# Recognition of a stress-response A/B barrel protein by an antibody Fv

Target, a stress-response A/B barrel domain-containing protein from leotiomyceta: MGGKILRVTMFKIPGKENQLKLAENYKKLSTEALKDGKPYILSLQAGPTIEDSRSNGFTFVAKTEFASLEDMKYYDDEDQVHLSLKKTALQMNIQEIVILYAEPLVTL

Starting Fv: VH: EVTLKESGPALVKPTQTLTLTCTFSGFSLSTIDVGVGWIRQPPGKALEWLANIYWNDELGYNPSLKNRLTISKDTSKNQVVLTMTNMDPVDTATYYCARRFFLGYDVWGQGTMVTVSS VL: DIQMTQSPSSLSASVGDRVTITCLASEDVYITVAWYQQKPGKAPKLLIYADDLLQSGVPSRFSGSGSGTDYTLTISSLQPEDFATYYCQQSYNKTGTFGGGTKVEIK

Binder residues carry the prefix VH or VL, and unprefixed residues belong to the target. Numbering is sequential along each chain and follows no antibody scheme. All structures and binding outcomes were predicted in silico, not measured.

The site comprised a helical surface running from K73 to Q91 and two strand residues, I97 and I99. At its acidic end, VH W55 lay against D76, VH N56 hydrogen-bonded to D77, and VL K94 formed salt bridges with D77 and E78. VH E58 paired with K73, while VL Y30 and VL Y92 rested on Q80.

Farther along, VH F102, VL I31, VL A50, VL D52 and VL L53 gathered around K87. VH D33 paired with K86, VH F101 met L90, and VH I32 reached the two strand isoleucines. Each step was compared with the reference, the best design up to that point, beginning with this Fv.

## Step 1. VH F102Y

The VH F102Y variant was scored, and the predicted effect was strongly detrimental. The phenylalanine, in CDR-H3, had lain against K86, K87 and L90, where lysine methylenes and a leucine offered a nonpolar surface. An added hydroxyl may have been hard to fit or bury there, although the variant could not be placed reliably enough to tell. The phenylalanine was kept.

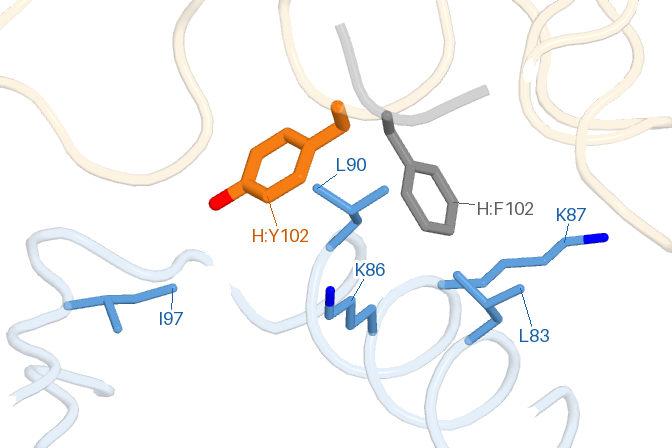
VH F102Y beside K86, K87 and L90, with the old side chain in gray, the new one in orange and target residues in blue. The close-ups each come from a single predicted structure, whose polar contacts are dashed; only those that persist from model to model count as bonds in the text.

## Step 2. VH F102M, VL Y30F and VL D52N

The variant combining VH F102M, VL Y30F and VL D52N was set against the reference, and its predicted binding was judged far worse. No dependable pose emerged. The changes replaced the ring beside L90 with a flexible chain, removed a hydroxyl from the CDR-L1 residue on Q80, and neutralized the CDR-L2 partner of K87. Any of these could have been responsible, and none was retained.

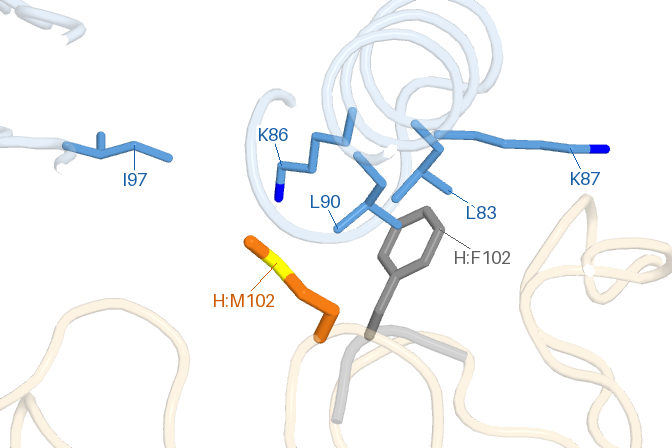
VH F102M with L83, K86, K87, L90 and I97.

## Step 3. VL L53Y

VL L53Y was evaluated for its effect on binding, and the prediction was highly unfavorable. This CDR-L2 leucine had rested against K87, whereas the tyrosine variant found no well-defined position on the target. A long, rigid ring may have been too much for the close surroundings of that lysine. The reference stood.

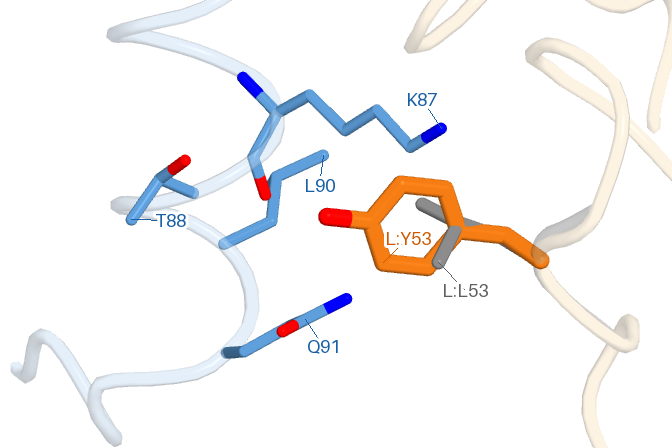
VL L53Y laid onto the earlier pose, near K87, T88, L90 and Q91.

## Step 4. VL Y49T

Modelled engagement of the target by the VL Y49T variant waned sharply, and the change was discarded. This framework tyrosine had only grazed L90, and the variant's placement was uncertain, so direct contacts did not explain the loss. The ring may have supported the neighboring binding loops.

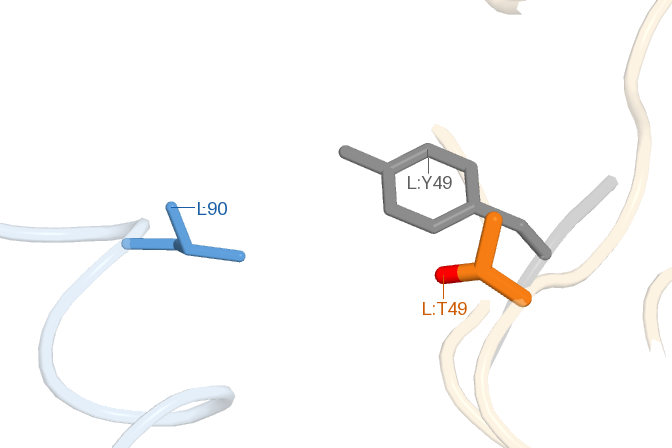
VL Y49T beside L90.

## Step 5. VH E58V, VL Y30L and VL D52W

VH E58V, VL Y30L and VL D52W were scored together, with a severely detrimental computed verdict. The set removed the acids that had paired with K73 and K87, along with the aromatic ring on Q80. Lost charge pairing or the bulk of tryptophan could have contributed, but with three changes and no credible complex the cause remained open. All were dropped.

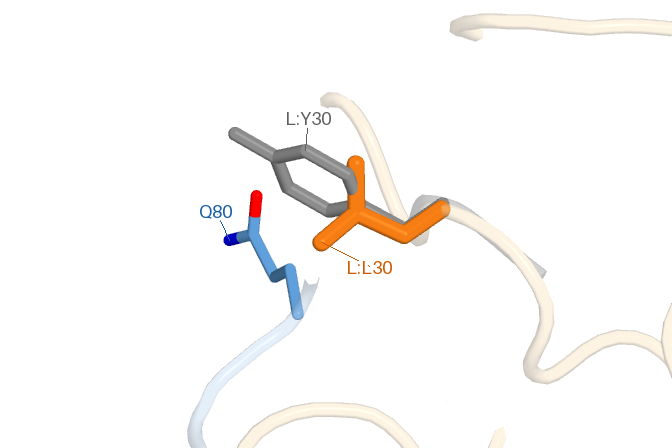
VL Y30L superimposed on the earlier pose, next to Q80.

## Step 6. VH F102V

Against the reference, the VH F102V variant was predicted to bind far worse, and it yielded no trustworthy pose. Valine preserved hydrophobicity but probably lacked the reach to span K86, K87 and L90. Taken with the tyrosine result, this suggested that both the size and the nonpolar edge of phenylalanine mattered. The starting Fv remained the reference.

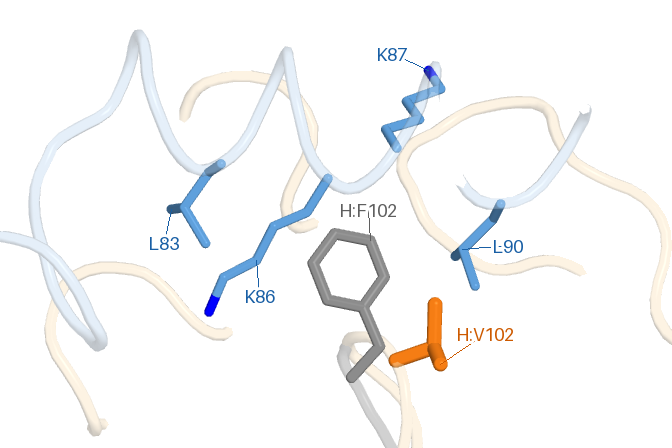
VH F102V laid onto the earlier pose, with L83, K86, K87 and L90.

## Step 7. VL I31N

VL I31N was assessed for its effect on binding, and the computed call was favorable. The CDR-L1 isoleucine had touched L83 and K87; the asparagine lay against Q80 in a shifted pose. Its neighbor VL Y30 settled against E78 and gained a hydrogen bond to it, plus a backbone hydrogen bond with Q80.

Meanwhile VH E58 lost its salt bridge with K73 but escaped the like charge of D77. The benefit may therefore have come from the rearrangement as a whole. This variant became the reference.

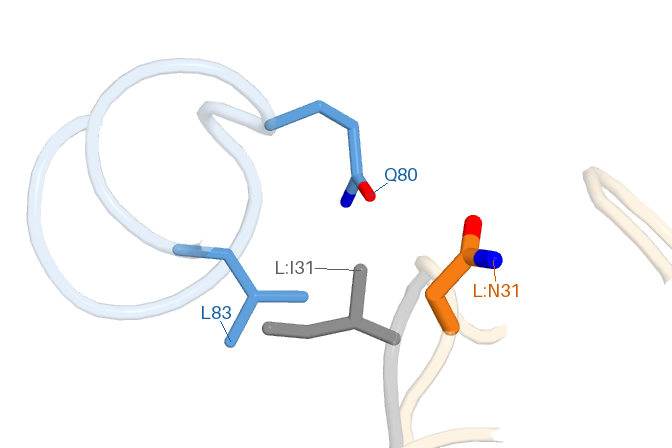
VL I31N near Q80 and L83, with the old binder laid onto the new pose.

## Step 8. VH N56T, VH E58S and VL N31I

With VH N56T, VH E58S and the reversion VL N31I, predicted engagement intensified. Neither of the two CDR-H2 residues had held a steady contact in the reference. Now VH T56 fitted against D76 and D77, and both it and VH S58 hydrogen-bonded to D77.

The pose moved again. VL I31 returned to L83 and K87, VH D33 recovered its salt bridge with K86, and VH W55 regained D76, while VL Y30 gave up its recent contacts. Small, neutral hydroxyl donors plausibly suited the acidic patch, although no single change could be credited. All three were carried forward.

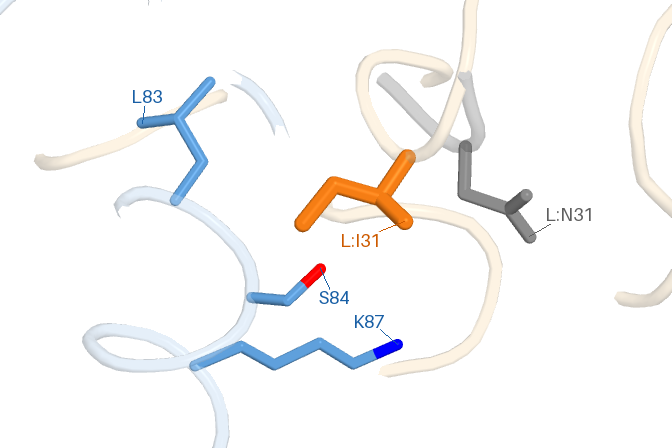
VL N31I with L83, S84 and K87, the old binder superimposed on the new pose.

## Step 9. VH T56E

Scoring the VH T56E variant gave a strongly detrimental prediction. Glutamate reached K73, but surrendered the threonine's packing against D76 and D77 and its hydrogen bond to the latter. A carboxylate now stood near D77 in place of a donor, making repulsion a likely part of the cost. Threonine stayed.

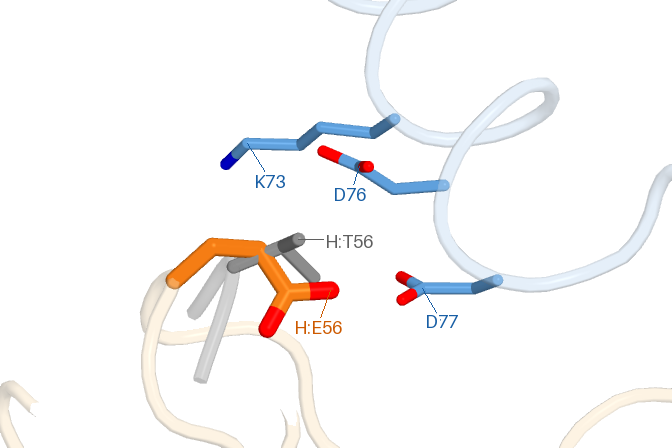
VH T56E among K73, D76 and D77.

## Step 10. VL L53M

The VL L53M variant was compared with the reference, and its modelled binding was judged about equivalent. Methionine preserved the contact with K87 and extended to Q91 without evident benefit. The position seemed to accept an aliphatic chain much more readily than the ring tried in step 3. Leucine was retained.

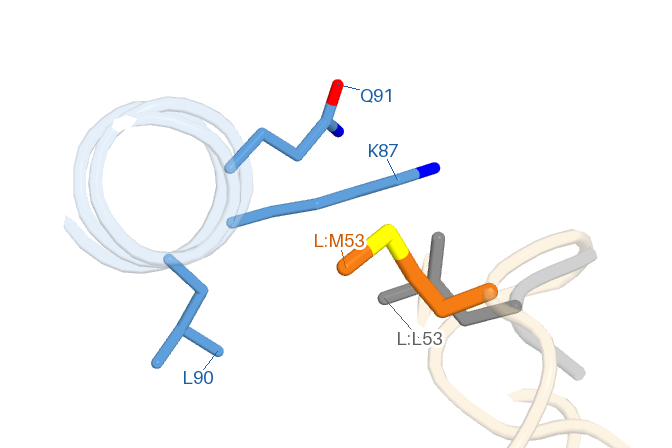
VL L53M alongside K87, L90 and Q91.

## Step 11. VH Y54L

VH Y54L was evaluated, and its predicted effect on binding was favorable. The CDR-H2 tyrosine had scarcely reached D77, whereas leucine packed against it. Elsewhere, VH S58 lost its hydrogen bond to D77, and VL K94 lost its packing on D77 and its salt bridge with E78. A closer steric fit by the smaller side chain apparently outweighed those losses. The change entered the reference.

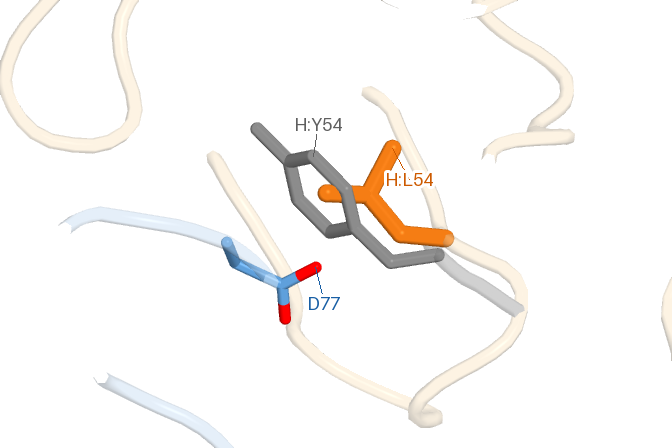
VH Y54L next to D77.

## Step 12. VL N93G

Computed engagement by the VL N93G variant persisted essentially unchanged. This CDR-L3 position made only glancing contact with E78 as either asparagine or glycine, suggesting that its side chain contributed little. The change was not adopted.

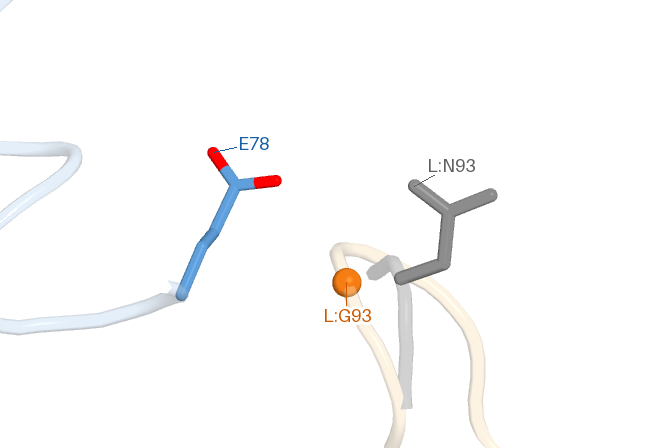
VL N93G near E78.

## Step 13. VH S58A

The VH S58A variant was scored, and the predicted verdict was detrimental. In the reference, serine lay against K73; alanine lost that contact and merely brushed D77. VL K94 recovered its salt bridge with E78, evidently without making up the difference. The hydroxyl thus seemed useful even without its earlier bond to D77, and serine was kept.

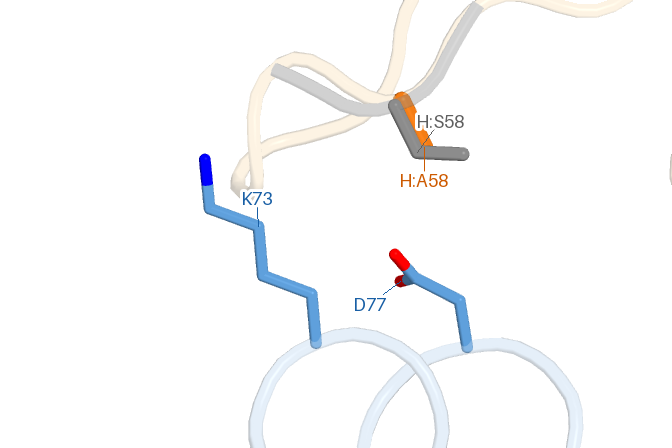
VH S58A with K73 and D77.

## Step 14. VH I32S

Set against the reference, the VH I32S variant was expected to bind about equally well. The CDR-H1 isoleucine had covered I97 and I99, while serine hardly touched I99. VH W55 also left I99, but gained a hydrogen bond to D76 and contact with D77, and VL K94 paired with E78. Gains at the acidic patch may have offset the lost nonpolar contacts. The reference was unchanged.

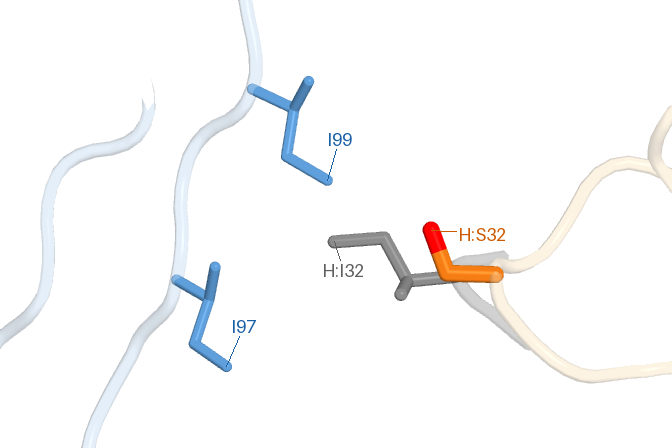
VH I32S beside I97 and I99.

## Step 15. VL I31Y

VL I31Y was examined for its effect on binding, and the modelled call was highly unfavorable. Isoleucine had nestled against L83, S84 and K87, of which tyrosine kept only S84. VH L54 also came away from D77, VH F102 from L83, and VL Y30 from Q80. New hydrogen bonds from VH S58 to D77 and from VL D28 to Q80 did not compensate. The ring probably disturbed the seating of both chains, and it was rejected.

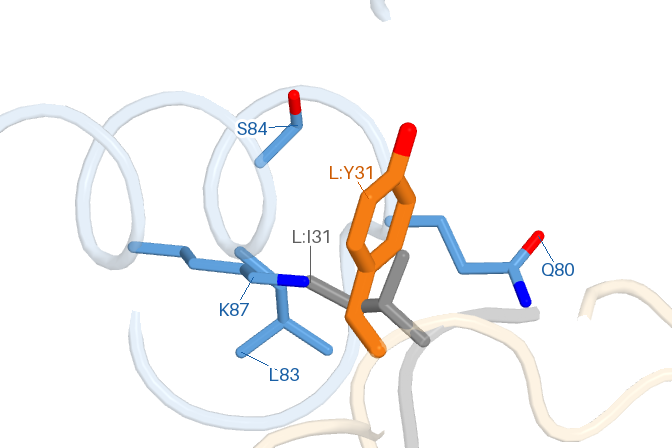
VL I31Y with Q80, L83, S84 and K87.

## Step 16. VH S58D, VL I31F and VL K94D

With VH S58D, VL I31F and VL K94D, predicted engagement fell steeply. VH D58 formed a salt bridge with K73 but sat near the like charge of D77, and VL D94 put another acid beside E78, where lysine had packed. VL F31 held L83 and S84 but lost K87, and VH W55 left I99. Repulsion and aromatic bulk were both plausible causes that this step could not separate. None of the changes was kept.

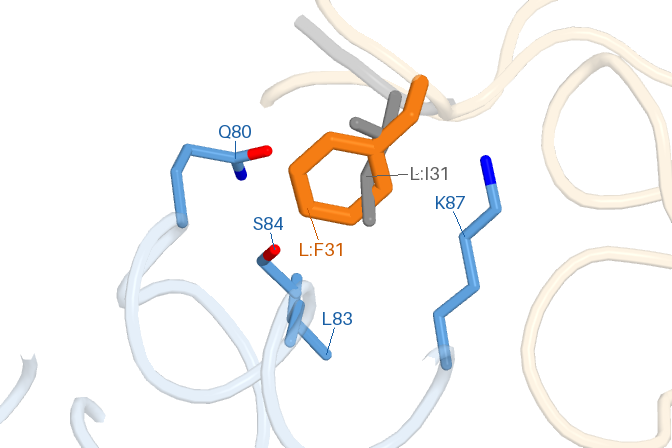
VL I31F near Q80, L83, S84 and K87.

## Step 17. VH T56R

The computed verdict on VH T56R was severely detrimental. Despite its positive charge, arginine abandoned D76 and D77 for the target's L69 and Y101, forming a hydrogen bond to that tyrosine and a backbone hydrogen bond with K73. VH S58 regained its bond to D77, but VH I32 lost I97, VH L54 lost D77, and VH W55 lost I99. Long side chains of either charge had now fared poorly here, suggesting that compact fit mattered. Threonine remained.

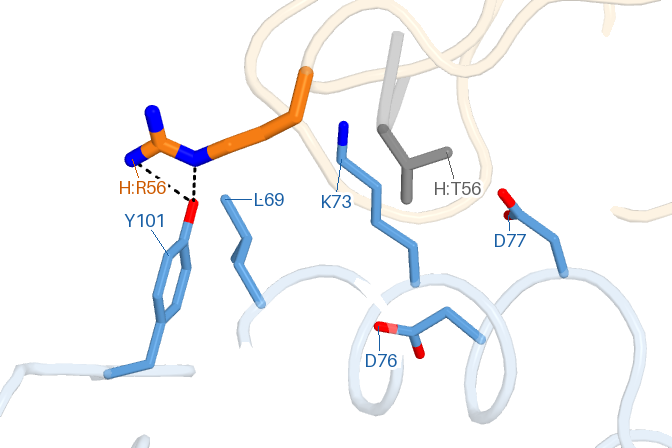
VH T56R with the target's L69, K73, D76, D77 and Y101.

## Step 18. VH F101M, VL Y92Q and VL K94R

The variant bearing VH F101M, VL Y92Q and VL K94R was weighed against the reference, and its predicted binding was roughly equivalent. VL Q92 stayed against Q80 and added hydrogen bonds to it and to the backbone of E78. VL R94 formed salt bridges with E70, D77 and E78, and VH S58 bonded to D77. In CDR-H3, however, methionine failed to keep the phenylalanine's contact with L90. The effects may have cancelled, or the added polar contacts may have been worth little in competition with water. The set was not adopted.

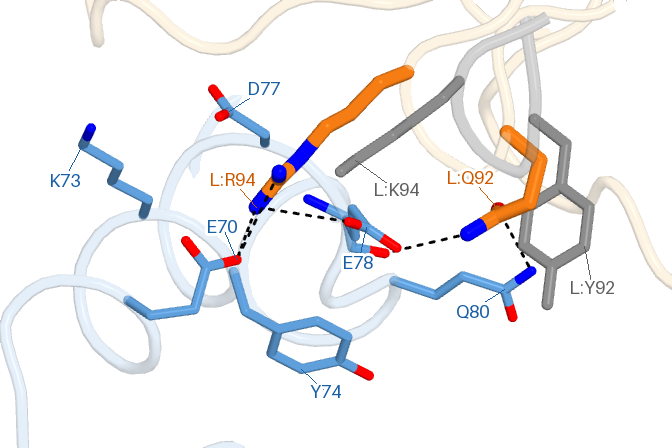
VL K94R and VL Y92Q with E70, D77, E78 and Q80.

## What the target asked of a binder

The best design was the reference established in step 11: VH: EVTLKESGPALVKPTQTLTLTCTFSGFSLSTIDVGVGWIRQPPGKALEWLANILWTDSLGYNPSLKNRLTISKDTSKNQVVLTMTNMDPVDTATYYCARRFFLGYDVWGQGTMVTVSS VL: DIQMTQSPSSLSASVGDRVTITCLASEDVYITVAWYQQKPGKAPKLLIYADDLLQSGVPSRFSGSGSGTDYTLTISSLQPEDFATYYCQQSYNKTGTFGGGTKVEIK

It differed from the start by VH Y54L, VH N56T and VH E58S, all in CDR-H2. It was predicted to bind far better than the starting Fv, and its interface was modelled with confidence.

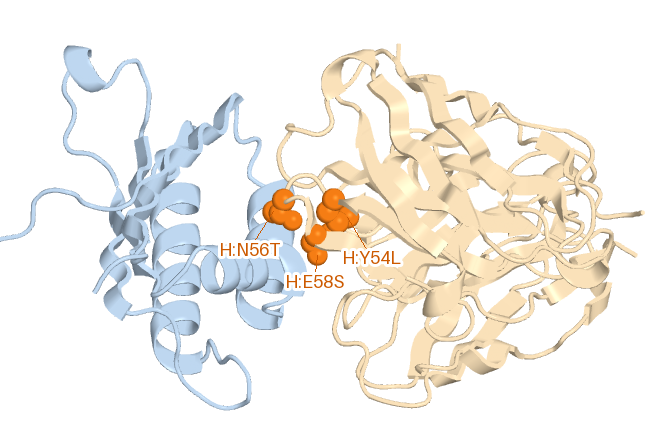
The whole final complex, with the target in pale blue, the binder in pale orange and the side chains that differ from the start as orange spheres.

Opposite K73, D76 and D77, the predictions favored compact, uncharged side chains around VH W55: leucine at VH 54, a hydrogen-bonding threonine at VH 56, and serine over alanine at VH 58. From L83 to L90, they favored phenylalanine at VH 102 and leucine or methionine at VL 53, with framework VL Y49 preserved. Isoleucine served at VL 31 in the best design, although asparagine had been preferred in the starting background. VH D33 and VL D52 supplied acidic partners for K86 and K87, but neither was tested alone. VH 32 and VL 93 tolerated smaller residues.

The predictions argued against long charged residues at VH 56, tyrosine or valine at VH 102, and tyrosine at VL 31 or VL 53. Less directly, they discouraged acids facing D77 and E78. Additional hydrogen bonds and salt bridges did not reliably improve predicted binding, which appeared to depend more on a close fit along the helical surface.